# Substitutions in a nanobody directed at an ArsR family regulator

The target is a bacterial DNA-binding transcriptional regulator of the ArsR family: MSLTHVFKALGDDTRRQILKLLRARDLTAGEIAAHFAVSWPTISHHLNVLKQAQLVQDYRRGQNIYYTLNTTVFQEVVAWAMDFAAGAVNVERPATGNGEKGSERSERPWQRTPQVKPTTFPGEV

The starting binder is a 115-residue nanobody: QLQLVESGGGLVQAGGSMRLSCAASRNIINILMGWHRQAPGKQRELVAKILDETIIYADSVKGRFTISRDNTKNTVYLQMNSLKVEDTAVYYCAALPNDDNRDYWGQGTQVTVSS

The predicted pose of the binder on its target:
């Protein structure tokens, strides 16, 4: 999954409204297009961009093809964004840093910090 | 497979009326049907579309154009009234069936509005 594709896909009002429609139920391409006063090629392009970003998937049910949200991708975007919102969370380092592994099921979880690799997309657009 | 054949285009004086027809090769129930147009040097634009009871018109044609369908004849119509020179374009019938994620287009019919 590419965050670049996801953020490009989310940068358009029509595409965000398509995603909003799909929150209520799965829709065919025709049902989606019926909500917008734009040409067929424009709607087809938007749906392709959303599929390439993996924000939606299509599937066949009976004779019809429906679009559905890919909630896994949304969860990953939310997790990425929450990392910035929680960036002020104070991460305490364990004094010893040892990772003793008893045979116990109980965990004394000393937090792992989020990865230090920034994958931020600065306001490119 | 869906074939669309437009008819009814031609030359008309400004202020006049014209009716376009689009015959589909299969049942059009629950299929989004509509009309687009393309003037010379311009991009193709939506004119009107219909799915079940939902109808949308482009702002430039509201109140002058009426889209309708006859499901028993697998035919969609565009009644164009109060025509303007700006309505001169090739008019395309279009369909978006639910079973293959493809849009289908007719060959287009020329509408020319003279002043």
């Amino acid at each position: 999954m590419s965050l670049t594709h996801v953020f490009k896909a989310l940068g358009d009002d029509t595409r965000r409204q398509i995603l909003k429609l799909l929150r209520a139920r799965d829709l065919t391409a025709g049902e989606i297009a019926a909500h917008f006063a734009v040409s067929w090629p424009t709607i087809s392009h938007h749906l392709n961009v959303l599929k390439q970003a993996q924000l939606v998937q299509d599937y066949r049910r009976g004779q019809n093809i429906y679009y559905t949200l890919n909630t896994t991708v949304f969860q990953e975007v939310v997790a990425w964004a929450m990392d910035f919102a929680a960036g002020a969370v104070n991460v305490e380092r364990p004094a010893t840093g040892n990772g003793e592994k008893g045979s116990e099921r109980s965990e004394r979880p000393w937090q792992r910090t989020p990865q230090v690799k920034p994958t931020t997309f600065p306001g490119e657009v | 497979q869906l074939q669309l054949v437009e008819s009814g285009g031609g030359l008309v004086q400004a202020g006049g009326s014209m009716r376009l027809s689009c015959a589909a090769s299969r049942n059009i129930i629950n299929i989004l049907m509509g009309w687009h147009r393309q003037a010379p040097g311009k991009q193709r634009e939506l004119v009107a579309k219909i799915l079940d009871e939902t109808i949308i018109y482009a702002d430039s044609v509201k109140g002058r154009f009426t889209i309708s369908r006859d499901n028993t004849k697998n035919t969609v119509y565009l009644q164009m009234n109060s025509l303007k020179v700006e309505d001169t374009a090739v008019y395309y019938c279009a369909a978006l069936p639910n079973d293959d994620n493809r849009d289908y287009w007719g060959q287009g019919t020329q509408v020319t509005v003279s002043s």

The site comprises helical target residues within Ala29–His35 and Trp40–Ser44, the loop between them, and neighbouring strands bearing Arg60 and Asn64–Tyr67. The nanobody meets it with all three complementarity-determining regions (CDRs) and part of its framework. Numbering is sequential along each chain and follows no antibody scheme.

Every structure and every effect on binding described here is a computational prediction rather than a measurement. Each step modifies the best design so far, called the template, and is compared with it.

## 1. p.Leu96Glu + p.Asn101Leu

For the p.Leu96Glu + p.Asn101Leu variant, predicted binding deteriorates sharply. In the template's CDR3, Leu96 rests against target Ala29, Gly30 and Trp40, and Asn101 against target Ile65 and Tyr67. The variant cannot be placed reliably. Burying a charge in a nonpolar patch may be costly, but the two substitutions cannot be judged separately.

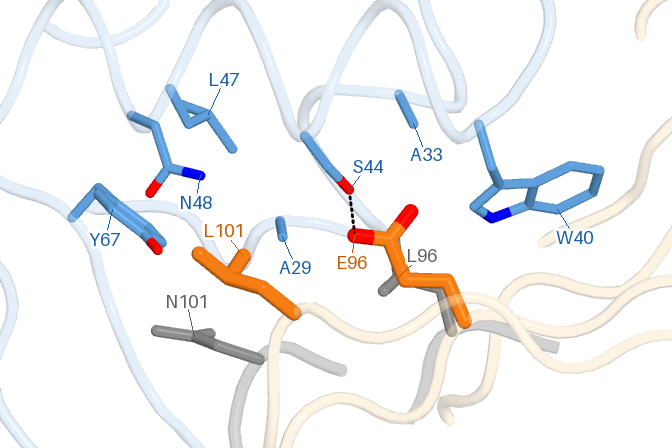
Substitutions p.Leu96Glu + p.Asn101Leu, old side chains gray and new ones orange, with target residues including Ala29, Trp40 and Tyr67 in blue. Throughout, dashed lines are the polar contacts of just the one model drawn; the discussion ignores those that don't recur across predictions.

## 2. p.Asn101Asp

The substitution p.Asn101Asp is predicted to be a setback. Asparagine lies against target Ile65 and Tyr67, whereas aspartate yields no dependable pose. Their shapes are similar, which implicates the added charge or the lost hydrogen-bond donor.

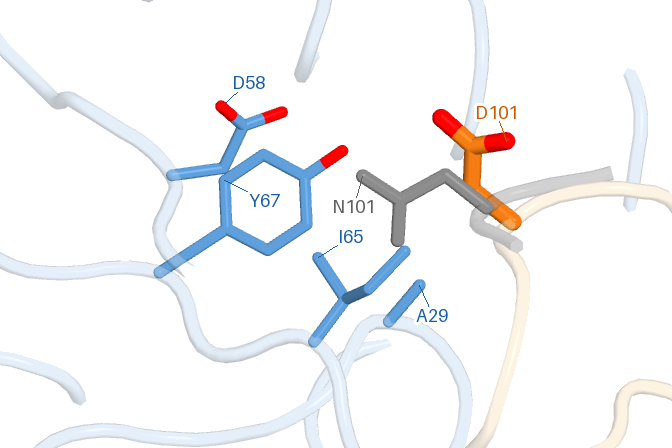
Substitution p.Asn101Asp with target Ala29, Asp58, Ile65 and Tyr67.

## 3. p.Thr54Ile + p.Asp103Glu

With p.Thr54Ile + p.Asp103Glu, computed binding comes out stronger, and both enter the template. CDR2 residue 54 only grazes target Ala34 in either form. In CDR3, Asp103 scarcely reaches target Trp40, Pro41 and Ser44, while Glu103 packs against both rings and hydrogen-bonds to the serine. Its extra methylene plausibly supplies the reach, although neither substitution is tested alone.

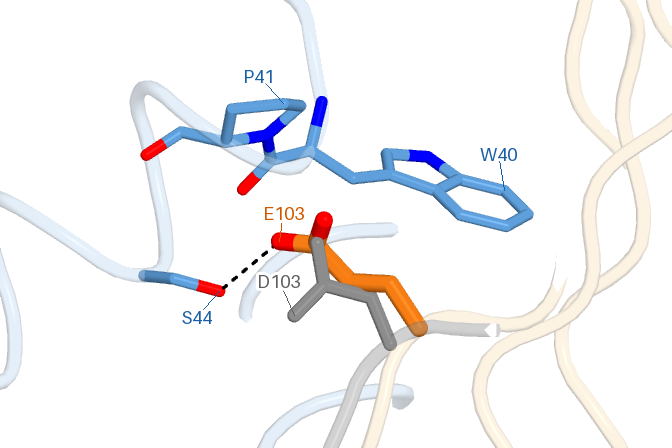
Substitution p.Asp103Glu with target Trp40, Pro41 and Ser44.

## 4. p.Ile56Met + p.Ala95Trp

Against the target, p.Ile56Met + p.Ala95Trp makes for a far worse predicted binder. CDR2 residue 56 exchanges target His35 for Phe36 while keeping Ala37, and CDR3 residue 95 still only brushes target Trp40. Elsewhere, binder Lys49, Asp99 and Asn101 lose contacts with target Trp40, Arg60 and Ala29, respectively, suggesting a broader shift of the interface.

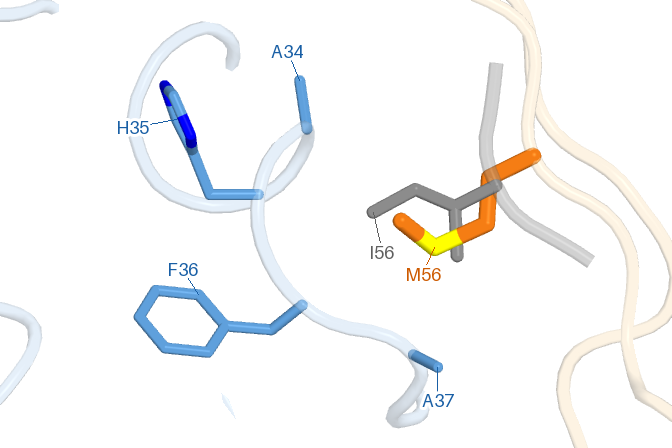
Substitution p.Ile56Met with target Ala34, His35, Phe36 and Ala37.

## 5. p.Asp52Tyr

According to the prediction, p.Asp52Tyr makes the binder worse at holding the target. Neither side chain at this CDR2 position touches the target consistently, so the contacts do not explain the result.

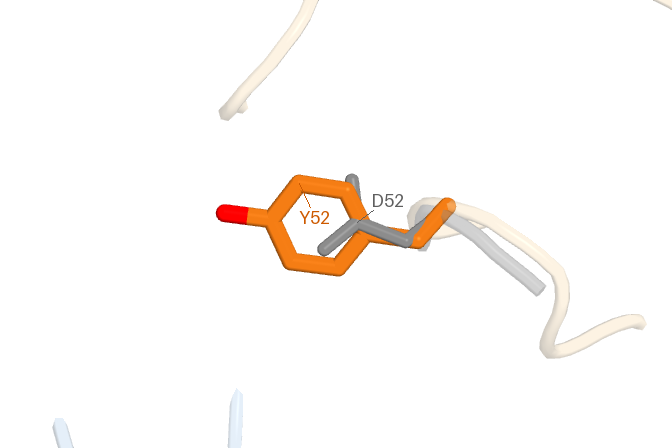
Substitution p.Asp52Tyr, with no target residue near enough to be drawn.

## 6. p.Asn98Glu

For the p.Asn98Glu variant, modelled binding weakens greatly. CDR3 residue 98 keeps its packing against target Thr28 and Asn64 and its main-chain hydrogen bond with Ile65. However, it loses the hydrogen bond to Thr28 and brings a negative charge close to target Glu31, making repulsion a likely cause.

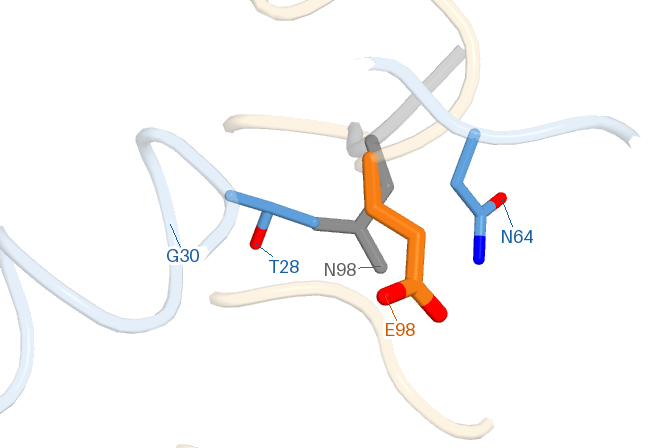
Substitution p.Asn98Glu with target Thr28, Gly30 and Asn64.

## 7. p.Leu32Ile

The substitution p.Leu32Ile is expected to be roughly neutral, and the template keeps leucine. At this CDR1 position, both isomers sit against target Gly30, Ala33, Ala34 and Trp40, a nonpolar surface that apparently accepts either branching pattern.

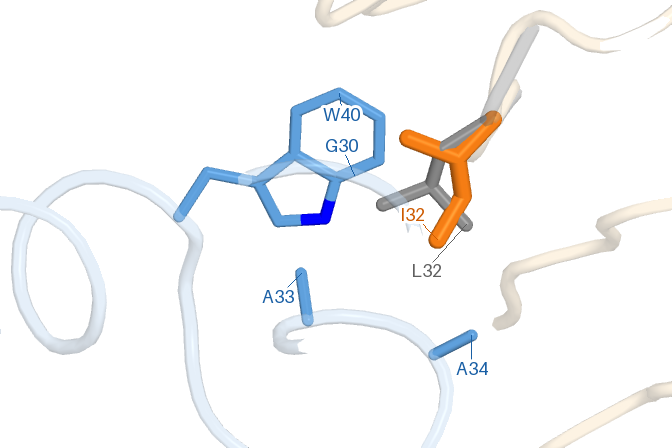
Substitution p.Leu32Ile with target Gly30, Ala33, Ala34 and Trp40.

## 8. p.Ile56Met

With p.Ile56Met alone, predicted binding comes out stronger, and methionine joins the template. It keeps isoleucine's contact with target Ala37 but not with His35. Binder Lys49 trades a hydrogen bond to the backbone of target Val38 for one to that of Ala34, and leaves Trp40. The flexible methionine may let CDR2 settle more favorably. By inference, the loss in step 4 stems from the bulky Trp95, alone or in combination with Met56.

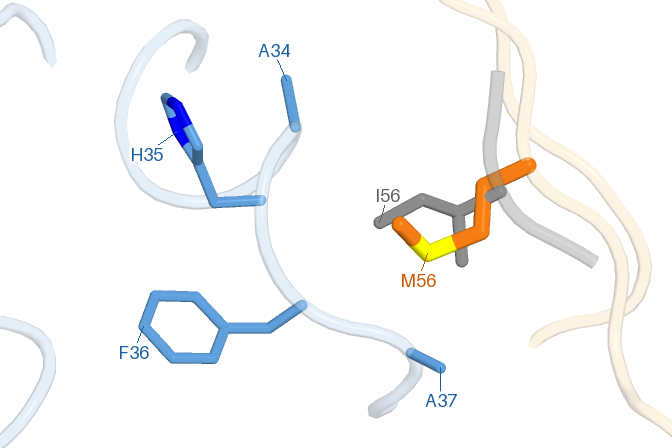
Substitution p.Ile56Met with target Ala34, His35, Phe36 and Ala37.

## 9. p.Asp52Tyr

On the updated template, p.Asp52Tyr again makes for a worse predicted binder. Neither residue has a lasting target contact. Aspartate might support the conformation of CDR2, but the interface offers no explanation.

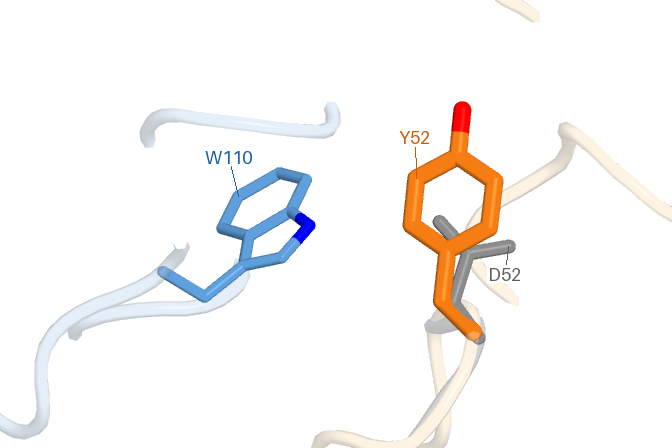
Substitution p.Asp52Tyr with target Trp110, the old binder superimposed on the new pose.

## 10. p.Asp100Leu

According to the prediction, p.Asp100Leu makes the binder much worse at holding the target. Asp100 merely skims target Ile65, and leucine finds no steady partner. Yet binder Asn98 and Glu103 lose their packing against target Asn64 and Trp40, respectively, and the backbone of binder Asp99 releases target Arg60. Asp100 may therefore help to shape CDR3.

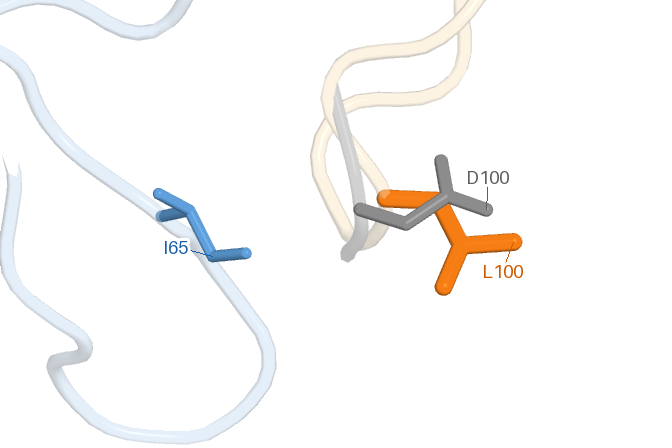
Substitution p.Asp100Leu with target Ile65.

## 11. p.Glu103Phe

For the p.Glu103Phe variant, computed binding deteriorates. Phenylalanine lies against target Trp40, Pro41 and Ser44 but cannot reproduce glutamate's hydrogen bond to the serine. Binder Asn101 also loses its hydrogen bonds to the target backbone at Ala29 and Ile65. Position 103 seems to need a polar tip as well as reach.

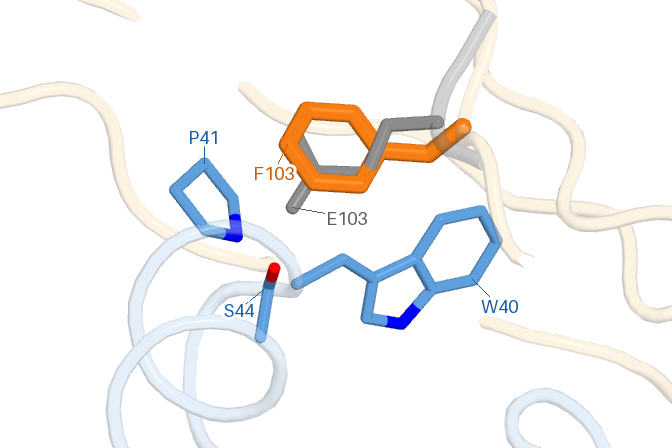
Substitution p.Glu103Phe with target Trp40, Pro41 and Ser44.

## 12. p.Asn101Gly

The substitution p.Asn101Gly is predicted to be a major setback. In this template, Asn101 packs against target Ala29 and Ile65 and hydrogen-bonds to their backbones, whereas glycine hardly meets Ala29. Removing the side chain probably breaks a bridge between the target's helix and strand, and may also loosen CDR3.

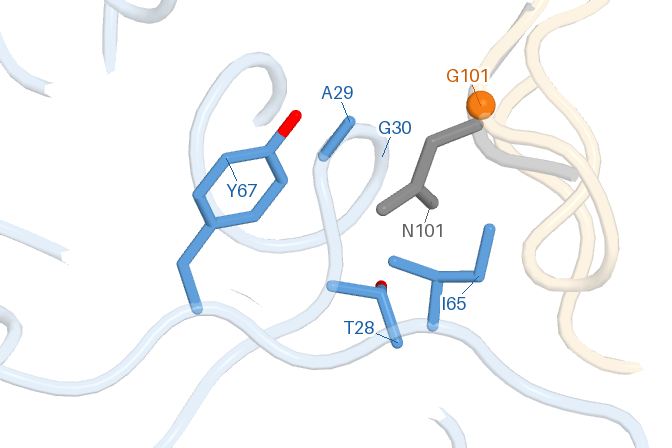
Substitution p.Asn101Gly with target residues including Ala29, Ile65 and Tyr67.

## 13. p.Met56Val + p.Asn98Asp

With p.Met56Val + p.Asn98Asp, modelled binding comes out far weaker than for the template. Where methionine packs against target Ala37, the shorter valine only grazes Ala34 and Ala37. Asp98 retains asparagine's contacts, including the hydrogen bond to target Thr28, but places a like charge near target Glu31. This echoes step 6, although either substitution could contribute.

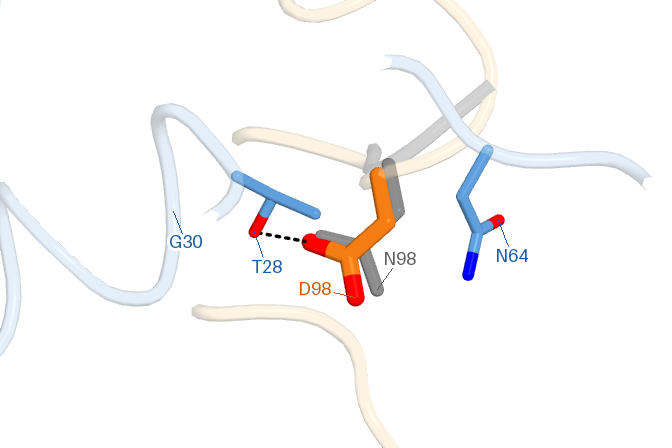
Substitution p.Asn98Asp with target Thr28, Gly30 and Asn64.

## 14. p.Asp99Glu + p.Glu103Asp

Against the target, p.Asp99Glu + p.Glu103Asp makes for a much poorer predicted binder. CDR3 residue 99 keeps its backbone hydrogen bond to target Arg60. The shortened residue 103 loses its packing against target Trp40 and Pro41 and its hydrogen bond to Ser44. This fits a need for reach, but a cost from Glu99 cannot be excluded.

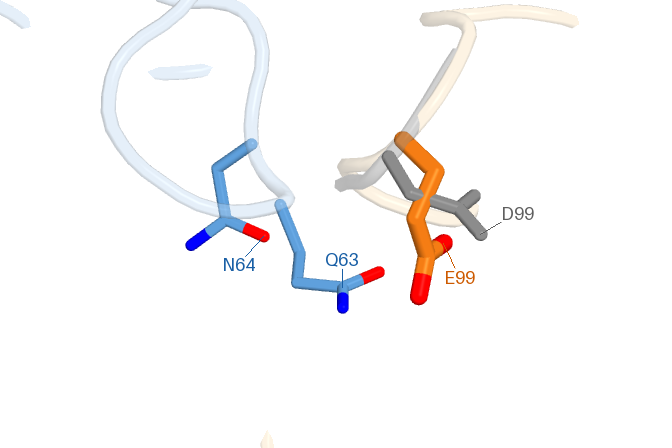
Substitution p.Asp99Glu with target Gln63 and Asn64.

## 15. p.Leu32Gln + p.Met33Tyr

According to the prediction, p.Leu32Gln + p.Met33Tyr leaves the binder far less able to hold the target. In CDR1, Leu32 covers target Gly30, Ala33, Ala34 and Trp40, while Met33 lightly touches that tryptophan. No reliable pose emerges for the variant. A polar amide on a nonpolar surface, the bulk of tyrosine, or both could be responsible.

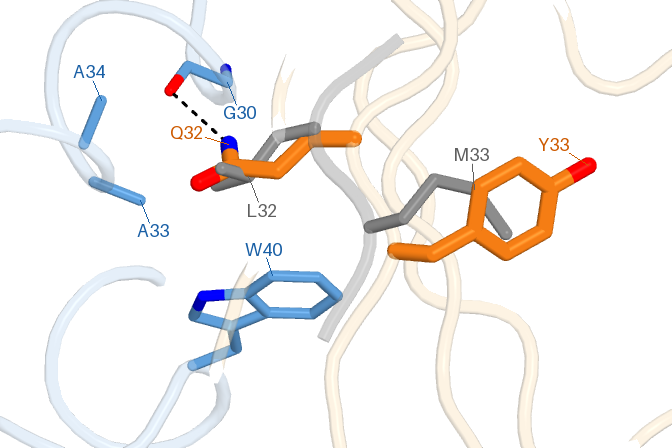
Substitutions p.Leu32Gln + p.Met33Tyr with target Gly30, Ala33, Ala34 and Trp40.

## 16. p.Asn98Arg

For the p.Asn98Arg variant, predicted binding improves, and arginine is retained. It preserves the packing against target Thr28 and Asn64 and the main-chain bond with Ile65, hydrogen-bonds to Asn64 instead of Thr28, and forms a salt bridge with Glu31. Charge complementarity plausibly explains both this gain and the losses with acidic residues here. Meanwhile, binder Asn101 leaves target Ala29 and hydrogen-bonds to Asp58 and Tyr67, and binder Asp99 loses its bond to target Arg60.

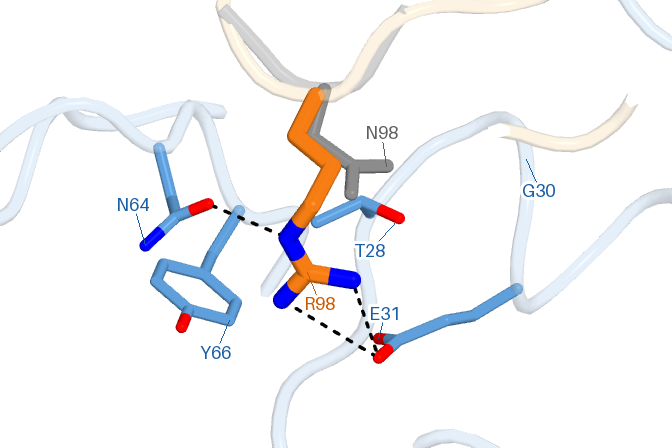
Substitution p.Asn98Arg with target residues including Thr28, Glu31 and Asn64.

## The resulting design

The best design carries p.Thr54Ile + p.Ile56Met + p.Asn98Arg + p.Asp103Glu: QLQLVESGGGLVQAGGSMRLSCAASRNIINILMGWHRQAPGKQRELVAKILDEIIMYADSVKGRFTISRDNTKNTVYLQMNSLKVEDTAVYYCAALPRDDNREYWGQGTQVTVSS

It is predicted to bind far better than the starting nanobody, with moderate confidence in the modelled interface.

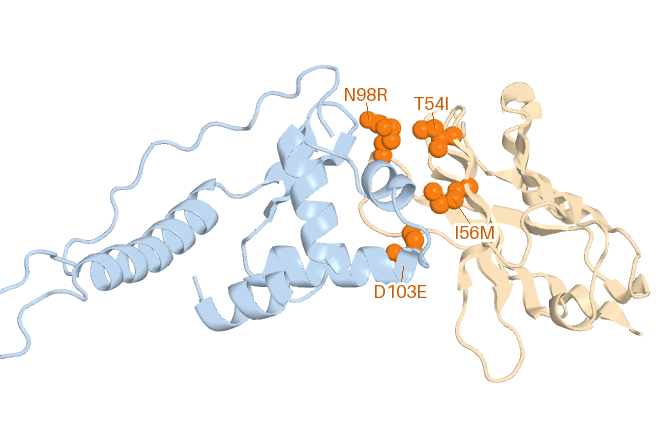
The final complex, target pale blue and binder pale orange, with side chains that differ from the start as orange spheres.

## What the target asks of a binder

The predictions favor nonpolar cover over target Gly30, Ala33, Ala34 and Trp40, supplied by leucine or isoleucine at binder position 32 together with Leu96. Binder His36, Leu46, Lys49, Leu51, Ala94 and Trp105 also line the interface, although no step tests them.

Around this core, they favor methionine at 56 against target Ala37, a positive arginine at 98 opposite target Glu31, a neutral, hydrogen-bonding asparagine at 101 beside the target's strands, and glutamate at 103, long and polar enough to bond with target Ser44. The separate contribution of binder Ile54 is unknown.

The predictions disfavor negative charge at 98 or 101, glycine at 101, phenylalanine at 103 and, by inference, tryptophan at 95. Polar residues at 32 or 96 and valine at 56 are suspect, but only on evidence from paired substitutions. Binder Asp52 and Asp100 are best kept, since replacing them with tyrosine and leucine, respectively, weakens predicted binding even though they make little or no contact with the target.